User: What surface does this antibody Fv cover on its target, a putative endonuclease from Bacteroidota?

Reply: It covers one side of a small beta sheet, an adjoining loop and the helical end of the chain. Structures and outcomes alike are computed here, with no lab measurement behind them.

User: These are the sequences, each chain numbered sequentially.

Target: MNFVVYILFSASLGKYYVGQTQDLEVRLQQHNSGRGKFTSTGAPWAVVHQQTFATRAEAVRLETTIKKRGIRRYLEAI

Starting design: VH: QVQLVQSGAEVKKPGSSVKVSCKASGYTFTDHYINWVRQAPGQGLEWMGRVFPGKGRTDYAEKFKKRVTITADKSTSTAYMELSSLRSEDTAVYYCARLSVYPGGKNYWGQGTLVTVSS VL: EIVLTQSPDFQSVTPKEKVTITCSANSAIYNIYWYQQKPDQSPKLWVHGTFLLASGVPSRFSGSGSGTDFTLTINSLEAEDAATYYCHHRSNNSSTFGGGTKVEIK

This is the structural model for those sequences.
Amino acid sequence: MNFVVYILFSASLGKYYVGQTQDLEVRLQQHNSGRGKFTSTGAPWAVVHQQTFATRAEAVRLETTIKKRGIRRYLEAI
Amino acid sequence: QVQLVQSGAEVKKPGSSVKVSCKASGYTFTDHYINWVRQAPGQGLEWMGRVFPGKGRTDYAEKFKKRVTITADKSTSTAYMELSSLRSEDTAVYYCARLSVYPGGKNYWGQGTLVTVSS
Amino acid sequence: EIVLTQSPDFQSVTPKEKVTITCSANSAIYNIYWYQQKPDQSPKLWVHGTFLLASGVPSRFSGSGSGTDFTLTINSLEAEDAATYYCHHRSNNSSTFGGGTKVEIK
């Protein structure tokens, strides 16, 4: 259980973000503390979805799918 | 504008079944779940299950899965919830709802259908 | 299956005082949602993503929590805040509501 695909939302920006990490707690703290260049302008970010995979290939596959469909369209169907 | 219009109130005897309809309009019916939620008088909300009409996927709450069947008819844009083996504690208002948990999404609720199970 | 337990079932609170509502899950979840319901009305989404206020929700409301324990707070109760509040969780194949907390003006 090593790779987490996650979807965040910023109310201030009105925008979604999809990412991948091996430690969501640390990554979320980074997004919310201003360390990410793009995501720091949208803090605070809330987790609206996550899914964990044993392999990076599976995680990359899902992240790519979400980006292609559009995050909102993906969320409506799950 | 999105609308969910439910069938009318029903009075049922214990042991019978009820089937509530929910006609959807104002959106692409196959693109969104329809959820079923009930509320007994003076009680809280209970999620019963949902259907995704585009793929026919259903998910049921464990409490209800042996007694509830949720279906969708794409040709009429209508979802159905059937609850069998009715008991007096099944007396409640039954709602269909298009629920969004994502920011910027909106929730749409049917007007509710009162089902009374009289002993 | 996730079970949400709200506490308390009922509060009667003096205007302008703080209201705290808790929601506990039987196993860890990544967020919850809060709904407000007034008599004879359908529930309204109030807080999403644990802490994000829905459009039009006054800033006196706040949500917090992680893991199994989540809180909705009203830092200074107003008369229009009298309602029943529900926590809500959605997973890949299920959805569940907490039992509700009725808040009244004392």
């Amino acid at each position: 259980m090593n790779f987490v695909v996650y979807i965040l939302f910023s109310a201030s920006l009105g925008k979604y973000y999809v990412g991948q990490t091996q430690d969501l707690e640390v990554r979320l703290q980074q997004h919310n503390s201003g360390r990410g260049k793009f995501t720091s302008t949208g803090a605070p970010w809330a987790v609206v979805h996550q899914q964990t995979f044993a392999t990076r290939a599976e995680a990359v596959r899902l992240e790519t799918t979400i980006k292609k469909r559009g995050i909102r369209r993906y969320l409506e169907a799950i | 504008q999105v609308q969910l219009v439910q069938s009318g109130a029903e009075v049922k005897k214990p042991g019978s079944s009820v089937k509530v309809s929910c006609k959807a309009s104002g959106y692409t019916f196959t693109d969104h779940y329809i959820n079923w939620v009930r509320q007994a008088p003076g009680q809280g909300l209970e999620w019963m299950g949902r259907v995704f009409p585009g793929k026919g996927r259903t998910d049921y709450a464990e409490k209800f899965k042996k007694r509830v069947t949720i279906t969708a008819d794409k040709s009429t844009s209508t979802a159905y919830m059937e609850l069998s083996s009715l008991r007096s504690e099944d007396t409640a208002v039954y709602y269909c709802a298009r629920l969004s948990v994502y920011p910027g999404g909106k929730n749409y609720w049917g007007q509710g259908t009162l089902v009374t199970v009289s002993s | 299956e996730i079970v949400l337990t709200q506490s308390p079932d009922f509060q009667s609170v003096t205007p302008k005082e703080k209201v705290t509502i808790t929601c506990s899950a039987n196993s860890a979840i990544y967020n919850i949602y809060w709904y407000q319901q007034k008599p004879d009305q359908s529930p309204k989404l109030w807080v999403h993503g644990t802490f994000l206020l829905a459009s039009g929700v006054p800033s006196r409301f706040s949500g917090s929590g992680s893991g199994t324990d989540f809180t909705l707070t009203i830092n200074s109760l107003e008369a229009e805040d009298a309602a029943t509040y529900y926590c809500h969780h959605r997973s890949n194949n299920s959805s569940t509501f907490g039992g509700g907390t009725k808040v009244e003006i004392k």

How do they meet?

Reply: I mark binder residues HC for heavy chain or LC for light chain; unmarked residues are the target's. The HC covers Leu75 to Ile78 and reaches Phe9, Tyr16 and Val48 on the sheet. The LC lies along Pro44 to Gln50 and also touches Ile78. Each variant is compared with the baseline, the best design so far.

User: What does HC F52L do? That CDR-H2 phenylalanine rests on Ala77.

Reply: Computed binding is about level. Leucine only grazes Ala77, while HC Val101 picks up Leu75, so the ring's contact seems dispensable. The baseline stays.

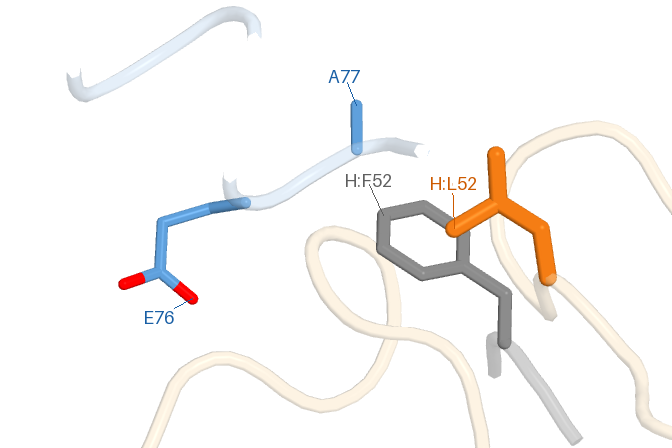
HC F52L beside Glu76 and Ala77, with the old side chain gray, the new one orange and target residues blue. Dashes in these pictures mark polar contacts in a single prediction; the text goes by what most predictions agree on, which may be fewer bonds.

User: And HC Y102R, in CDR-H3, where tyrosine lies against Leu75?

Reply: Computed binding goes up, and this becomes the baseline. Arginine forms a salt bridge with Glu76 and lies along Tyr16, Arg72 and Leu75. HC Val101 gains contact with Leu75 and Ile78, though HC Pro103 loses its backbone hydrogen bond to Tyr16. The charge pairing and wider packing probably outweigh repulsion from Arg72.

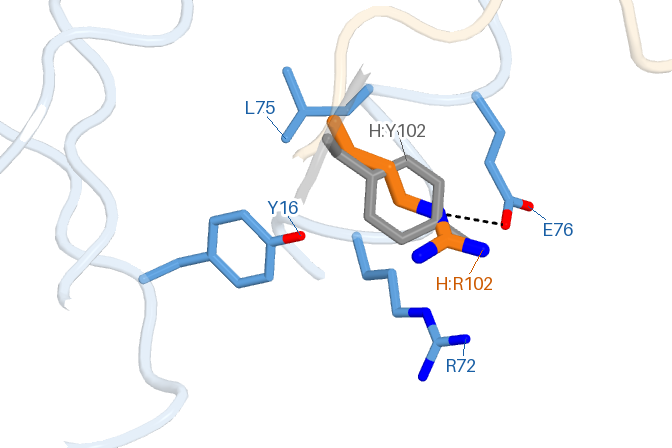
HC Y102R among Tyr16, Arg72, Leu75 and Glu76.

User: That arginine sits near both Arg72 and Glu76. What about reversing its charge with HC R102E?

Reply: The calculation strongly disfavors it, and no reliable pose emerges. Glutamate might have paired with Arg72, but repulsion from Glu76 and loss of the salt bridge plausibly matter more.

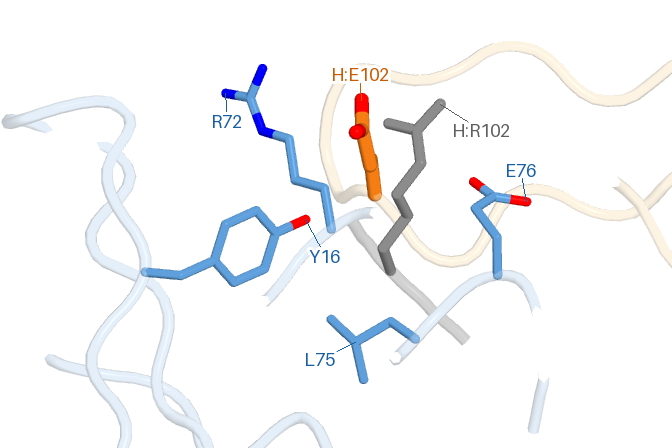
HC R102E with Tyr16, Arg72, Leu75 and Glu76.

User: Next door, HC Pro103 touches Phe9, Tyr16 and Val48. How does HC P103V fare?

Reply: The modelled interface holds steady, so the swap is not adopted. Valine keeps Phe9 and hydrogen-bonds to Tyr16 through its backbone, but Val48 drops away and HC Arg102 leaves Leu75. The gains and losses may cancel.

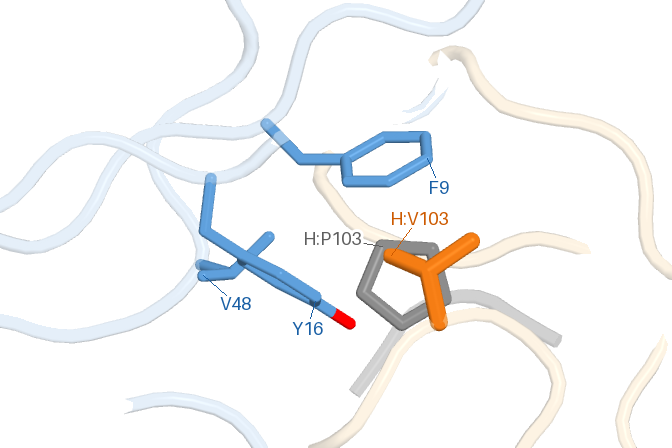
HC P103V facing Phe9, Tyr16 and Val48.

User: What if HC R102T puts a small neutral residue in place of the arginine that pairs with Glu76?

Reply: Computed binding goes down. Threonine still meets Tyr16 and Leu75 but makes no salt bridge, and HC Val101 loses Ile78. Relieving the repulsion from Arg72 apparently does not repay those losses.

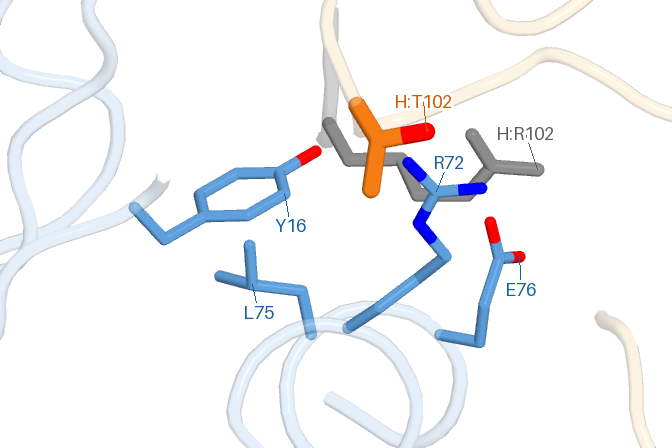
HC R102T near Tyr16, Arg72, Leu75 and Glu76.

User: In CDR-L2, LC Phe51 sits against Pro44, Trp45 and Ala46. What happens with LC F51W?

Reply: The swap is computed to be unfavorable. Tryptophan touches the same residues, but LC Leu52 loses Ala46, LC Asn31 stops packing against Val47 and HC Val101 leaves Ile78. The larger ring may nudge its neighbors out of place.

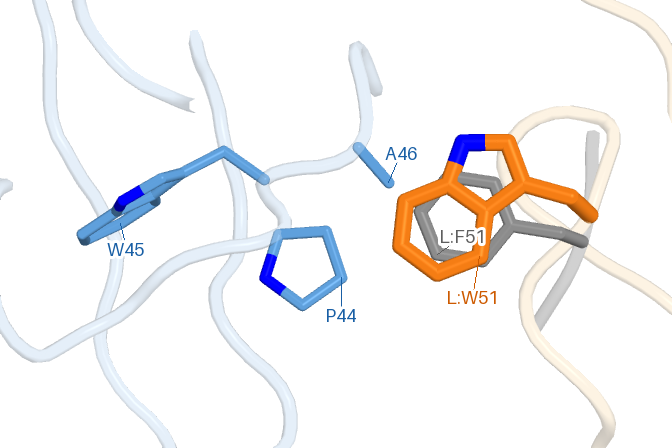
LC F51W against Pro44, Trp45 and Ala46.

User: And LC F51Y, which adds a hydroxyl to the ring on that same patch?

Reply: The modelled interface deteriorates sharply. Tyrosine merely brushes Ala46, and the packing of LC Asn31 on Val47 goes too. Perhaps the hydroxyl finds neither room nor a partner on this nonpolar surface.

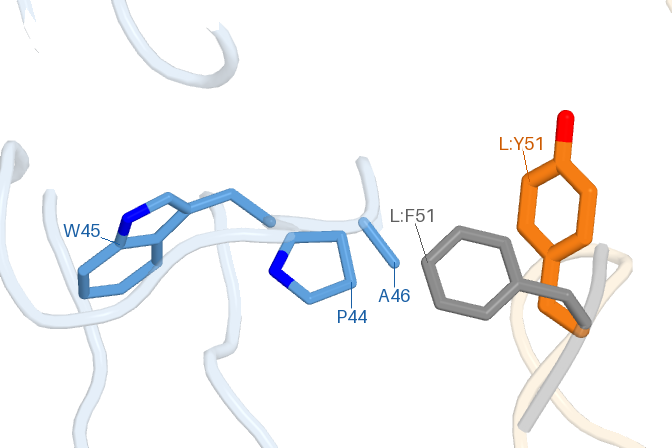
LC F51Y by Pro44, Trp45 and Ala46.

User: LC Tyr30, in CDR-L1, contacts Leu24, Val47 and Gln50. What does LC Y30N give?

Reply: It is disfavored by the calculation. Asparagine still reaches Leu24 and Val47 and adds a hydrogen bond to Gln50. A small amide probably covers those hydrophobic residues less well than a broad ring.

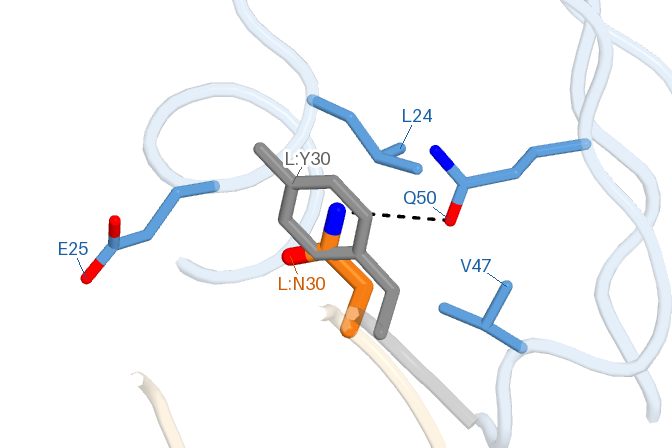
LC Y30N with Leu24, Glu25, Val47 and Gln50.

User: How about LC F51M, trading the ring on Pro44, Trp45 and Ala46 for a flexible chain?

Reply: Computed binding falls steeply, with no trustworthy pose to inspect. Hydrophobicity alone appears insufficient. Taken with tryptophan and tyrosine, this suggests the patch needs phenylalanine's particular size and flat, nonpolar shape.

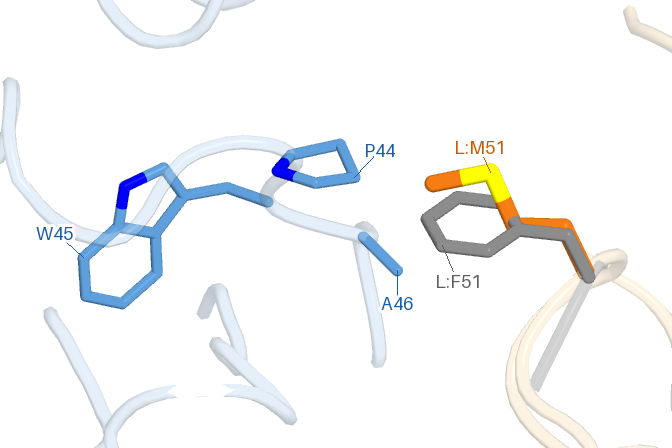
LC F51M alongside Pro44, Trp45 and Ala46.

User: What does HC P103A do to the proline's seat on Phe9, Tyr16 and Val48?

Reply: Computed binding scarcely moves, and the baseline stands. Alanine keeps both aromatic contacts, loses Val48 and makes the backbone hydrogen bond to Tyr16. A methyl group seems sufficient here.

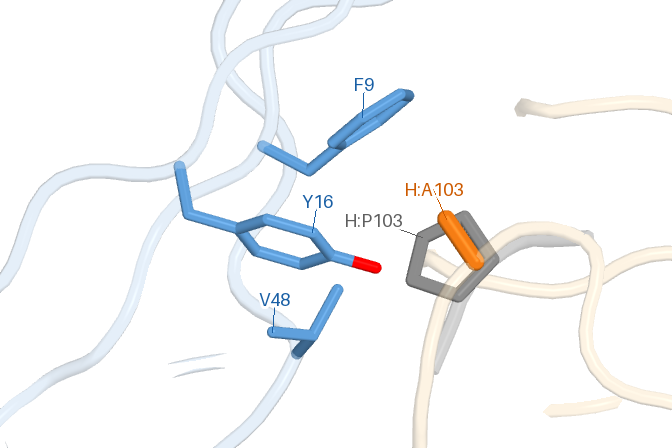
HC P103A next to Phe9, Tyr16 and Val48.

User: Take HC P103L with LC Y30R. The proline touches Phe9, Tyr16 and Val48, and the tyrosine Leu24, Val47 and Gln50.

Reply: The pair is computed to be highly unfavorable and yields no dependable pose. Leucine could crowd the sheet, or arginine could bring charge onto hydrophobic residues, but the two effects cannot be separated.

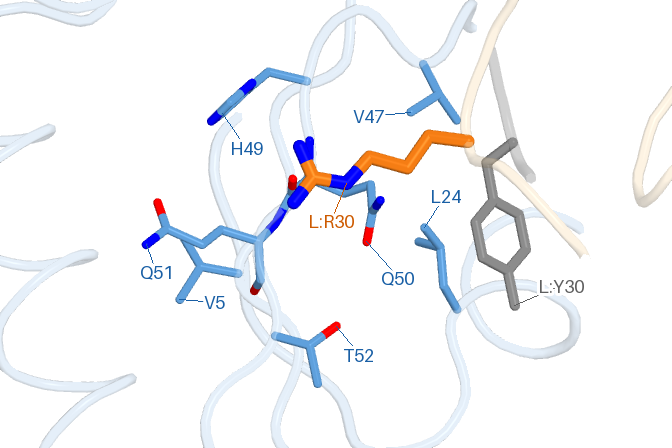
LC Y30R laid onto the earlier design's pose, near Val5, Leu24, Val47 and His49 to Thr52.

User: What about HC H32N with HC R102S? The CDR-H1 histidine touches Glu76 and hydrogen-bonds to its backbone, while the arginine pairs with its side chain.

Reply: The modelled interface deteriorates. The asparagine hardly reaches Glu76. The new serine hydrogen-bonds to Tyr16 and Glu76, and HC Ser100 also bonds to Glu76, but the salt bridge is gone. That loss echoes the threonine variant, although either swap could be responsible.

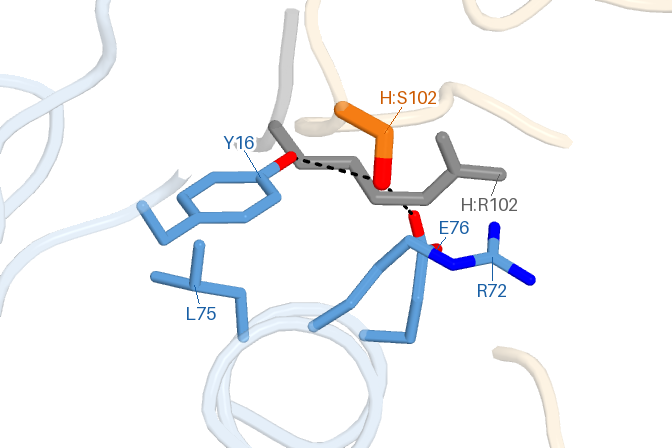
HC R102S amid Tyr16, Arg72, Leu75 and Glu76.

User: HC Val101, in CDR-H3, leans on Leu75 and Ile78. What comes of HC V101A?

Reply: The calculation favors it, making it the new baseline. Alanine keeps both contacts and adds a backbone-to-backbone hydrogen bond with Leu75, while HC Phe52 lets go of Ala77. The smaller side chain likely lets the loop settle closer.

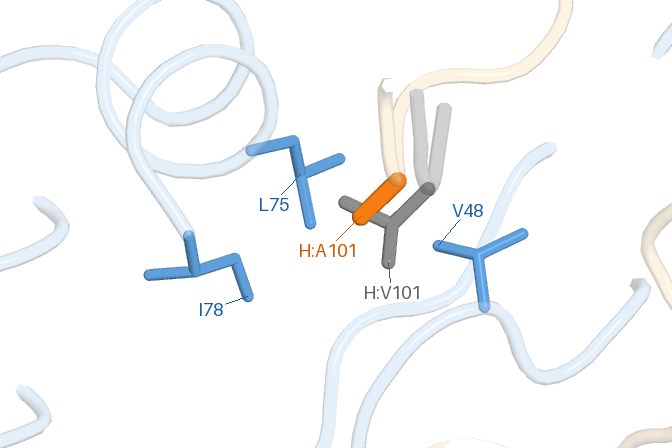
HC V101A with Val48, Leu75 and Ile78.

User: Now combine HC P103V and HC N107M. The proline still meets Phe9, Tyr16 and Val48; the asparagine, later in CDR-H3, has no lasting target contact.

Reply: Computed binding goes up, and both swaps join the baseline. Valine touches Phe9 and Tyr16, with a backbone hydrogen bond to the latter, while methionine makes no stable contact. Elsewhere, HC Arg98 gains a salt bridge with Glu76, HC His32 meets Ala77, and HC Tyr33 bonds to Ala77 backbone to backbone. The loop may be reseating. Valine alone was neutral on an earlier baseline, but neither swap is isolated on this one.

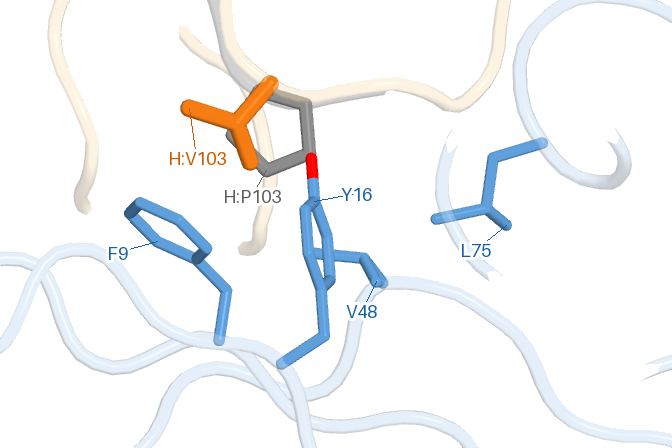
HC P103V beside Phe9, Tyr16, Val48 and Leu75.

User: What of HC Y33F with LC N92D? The CDR-H1 tyrosine has that Ala77 bond and rests on Ile78, and the CDR-L3 asparagine hydrogen-bonds to the Thr52 backbone.

Reply: The calculation is indifferent, so neither is kept. Phenylalanine preserves both interactions, while aspartate trades the Thr52 bond for contact with Gln51. The tyrosine hydroxyl and that bond look nonessential, unless the swaps offset each other.

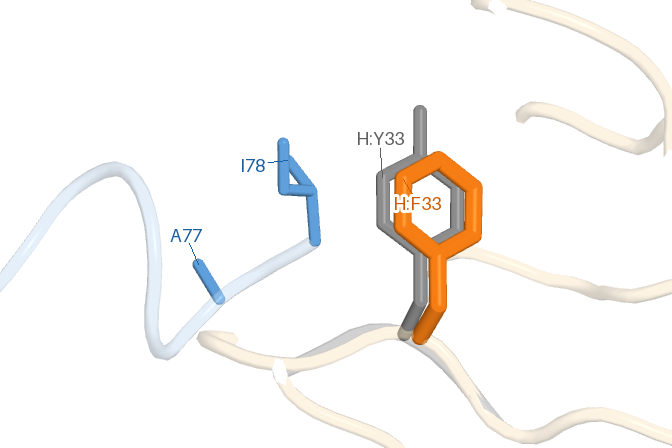
HC Y33F by Ala77 and Ile78.

User: HC Ser100, in CDR-H3, hydrogen-bonds to Glu76. How does HC S100Y turn out?

Reply: Computed binding drops heavily. Tyrosine presses against Glu76 without the hydrogen bond. The HC Arg98 salt bridge disappears, as do the HC His32 contact with Ala77 and the LC Asn31 bond to the Val47 backbone. The ring is probably too bulky for this polar cluster.

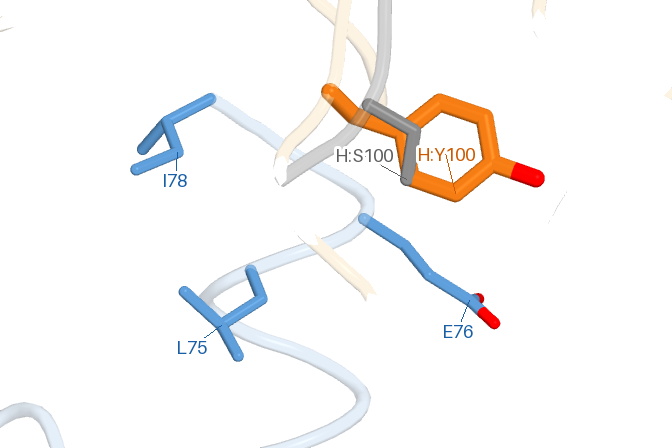
HC S100Y near Leu75, Glu76 and Ile78.

User: And LC N93R, at a CDR-L3 position with no consistent target contact?

Reply: The modelled interface is essentially unchanged, and the baseline stays. Arginine finds no regular partner either, which likely explains the lack of effect.

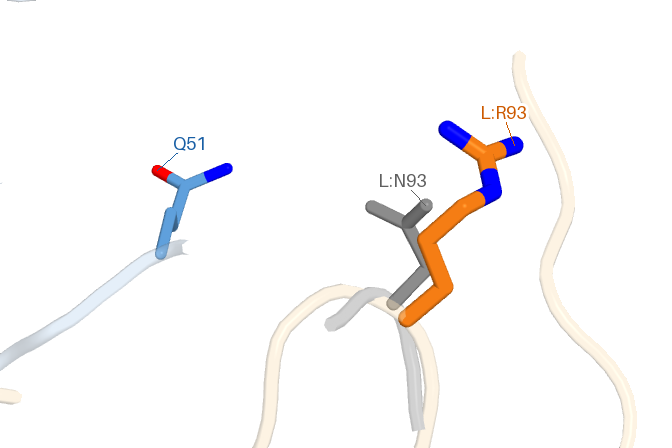
LC N93R with Gln51.

User: What does HC V103G do, given that valine touches Phe9 and Tyr16 and bonds to Tyr16 through its backbone?

Reply: It is strongly disfavored by the calculation. Glycine only skims Tyr16, the hydrogen bond vanishes and HC Arg98 loses its salt bridge, though LC Leu52 gains Phe9. Since alanine was tolerated earlier, some side chain seems necessary, to cover the aromatic residues or to restrain the loop.

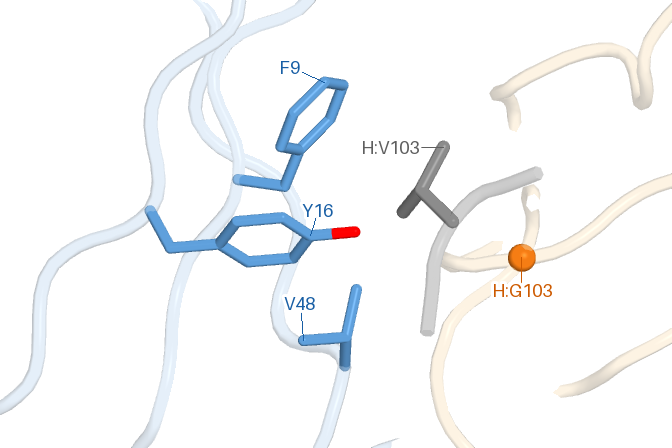
HC V103G opposite Phe9, Tyr16 and Val48.

User: Which design comes out best overall?

Reply: The one carrying HC V101A, Y102R, P103V and N107M, all in CDR-H3. Its computed binding is far above the starting design's, and its interface is predicted with confidence.

Final design: VH: QVQLVQSGAEVKKPGSSVKVSCKASGYTFTDHYINWVRQAPGQGLEWMGRVFPGKGRTDYAEKFKKRVTITADKSTSTAYMELSSLRSEDTAVYYCARLSARVGGKMYWGQGTLVTVSS VL: EIVLTQSPDFQSVTPKEKVTITCSANSAIYNIYWYQQKPDQSPKLWVHGTFLLASGVPSRFSGSGSGTDFTLTINSLEAEDAATYYCHHRSNNSSTFGGGTKVEIK

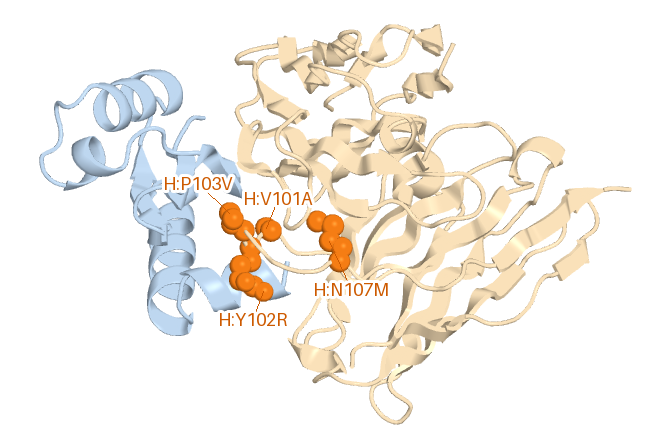
The whole final complex, with the target pale blue, the binder pale orange and side chains that differ from the start as orange spheres.

User: So what does this target want from a binder?

Reply: The predictions favor surrounding Glu76 with positive and polar partners: arginines at HC 98 and 102, and a small hydrogen-bonding serine at HC 100. They favor alanine at HC 101, close to the Leu75 backbone, and a compact nonpolar residue at HC 103 over Phe9 and Tyr16. HC Tyr33 and LC Arg90 hold the backbone of Ala77 and Ile78, respectively. On the other side, the preferred choices are phenylalanine at LC 51 against Pro44 to Ala46 and tyrosine at LC 30 over Leu24 and Val47.

HC 52 and LC 93 appear tolerant. The predictions argue against an acidic or short side chain at HC 102, bulk at HC 100, glycine at HC 103, a small amide at LC 30, and even close substitutes for LC Phe51.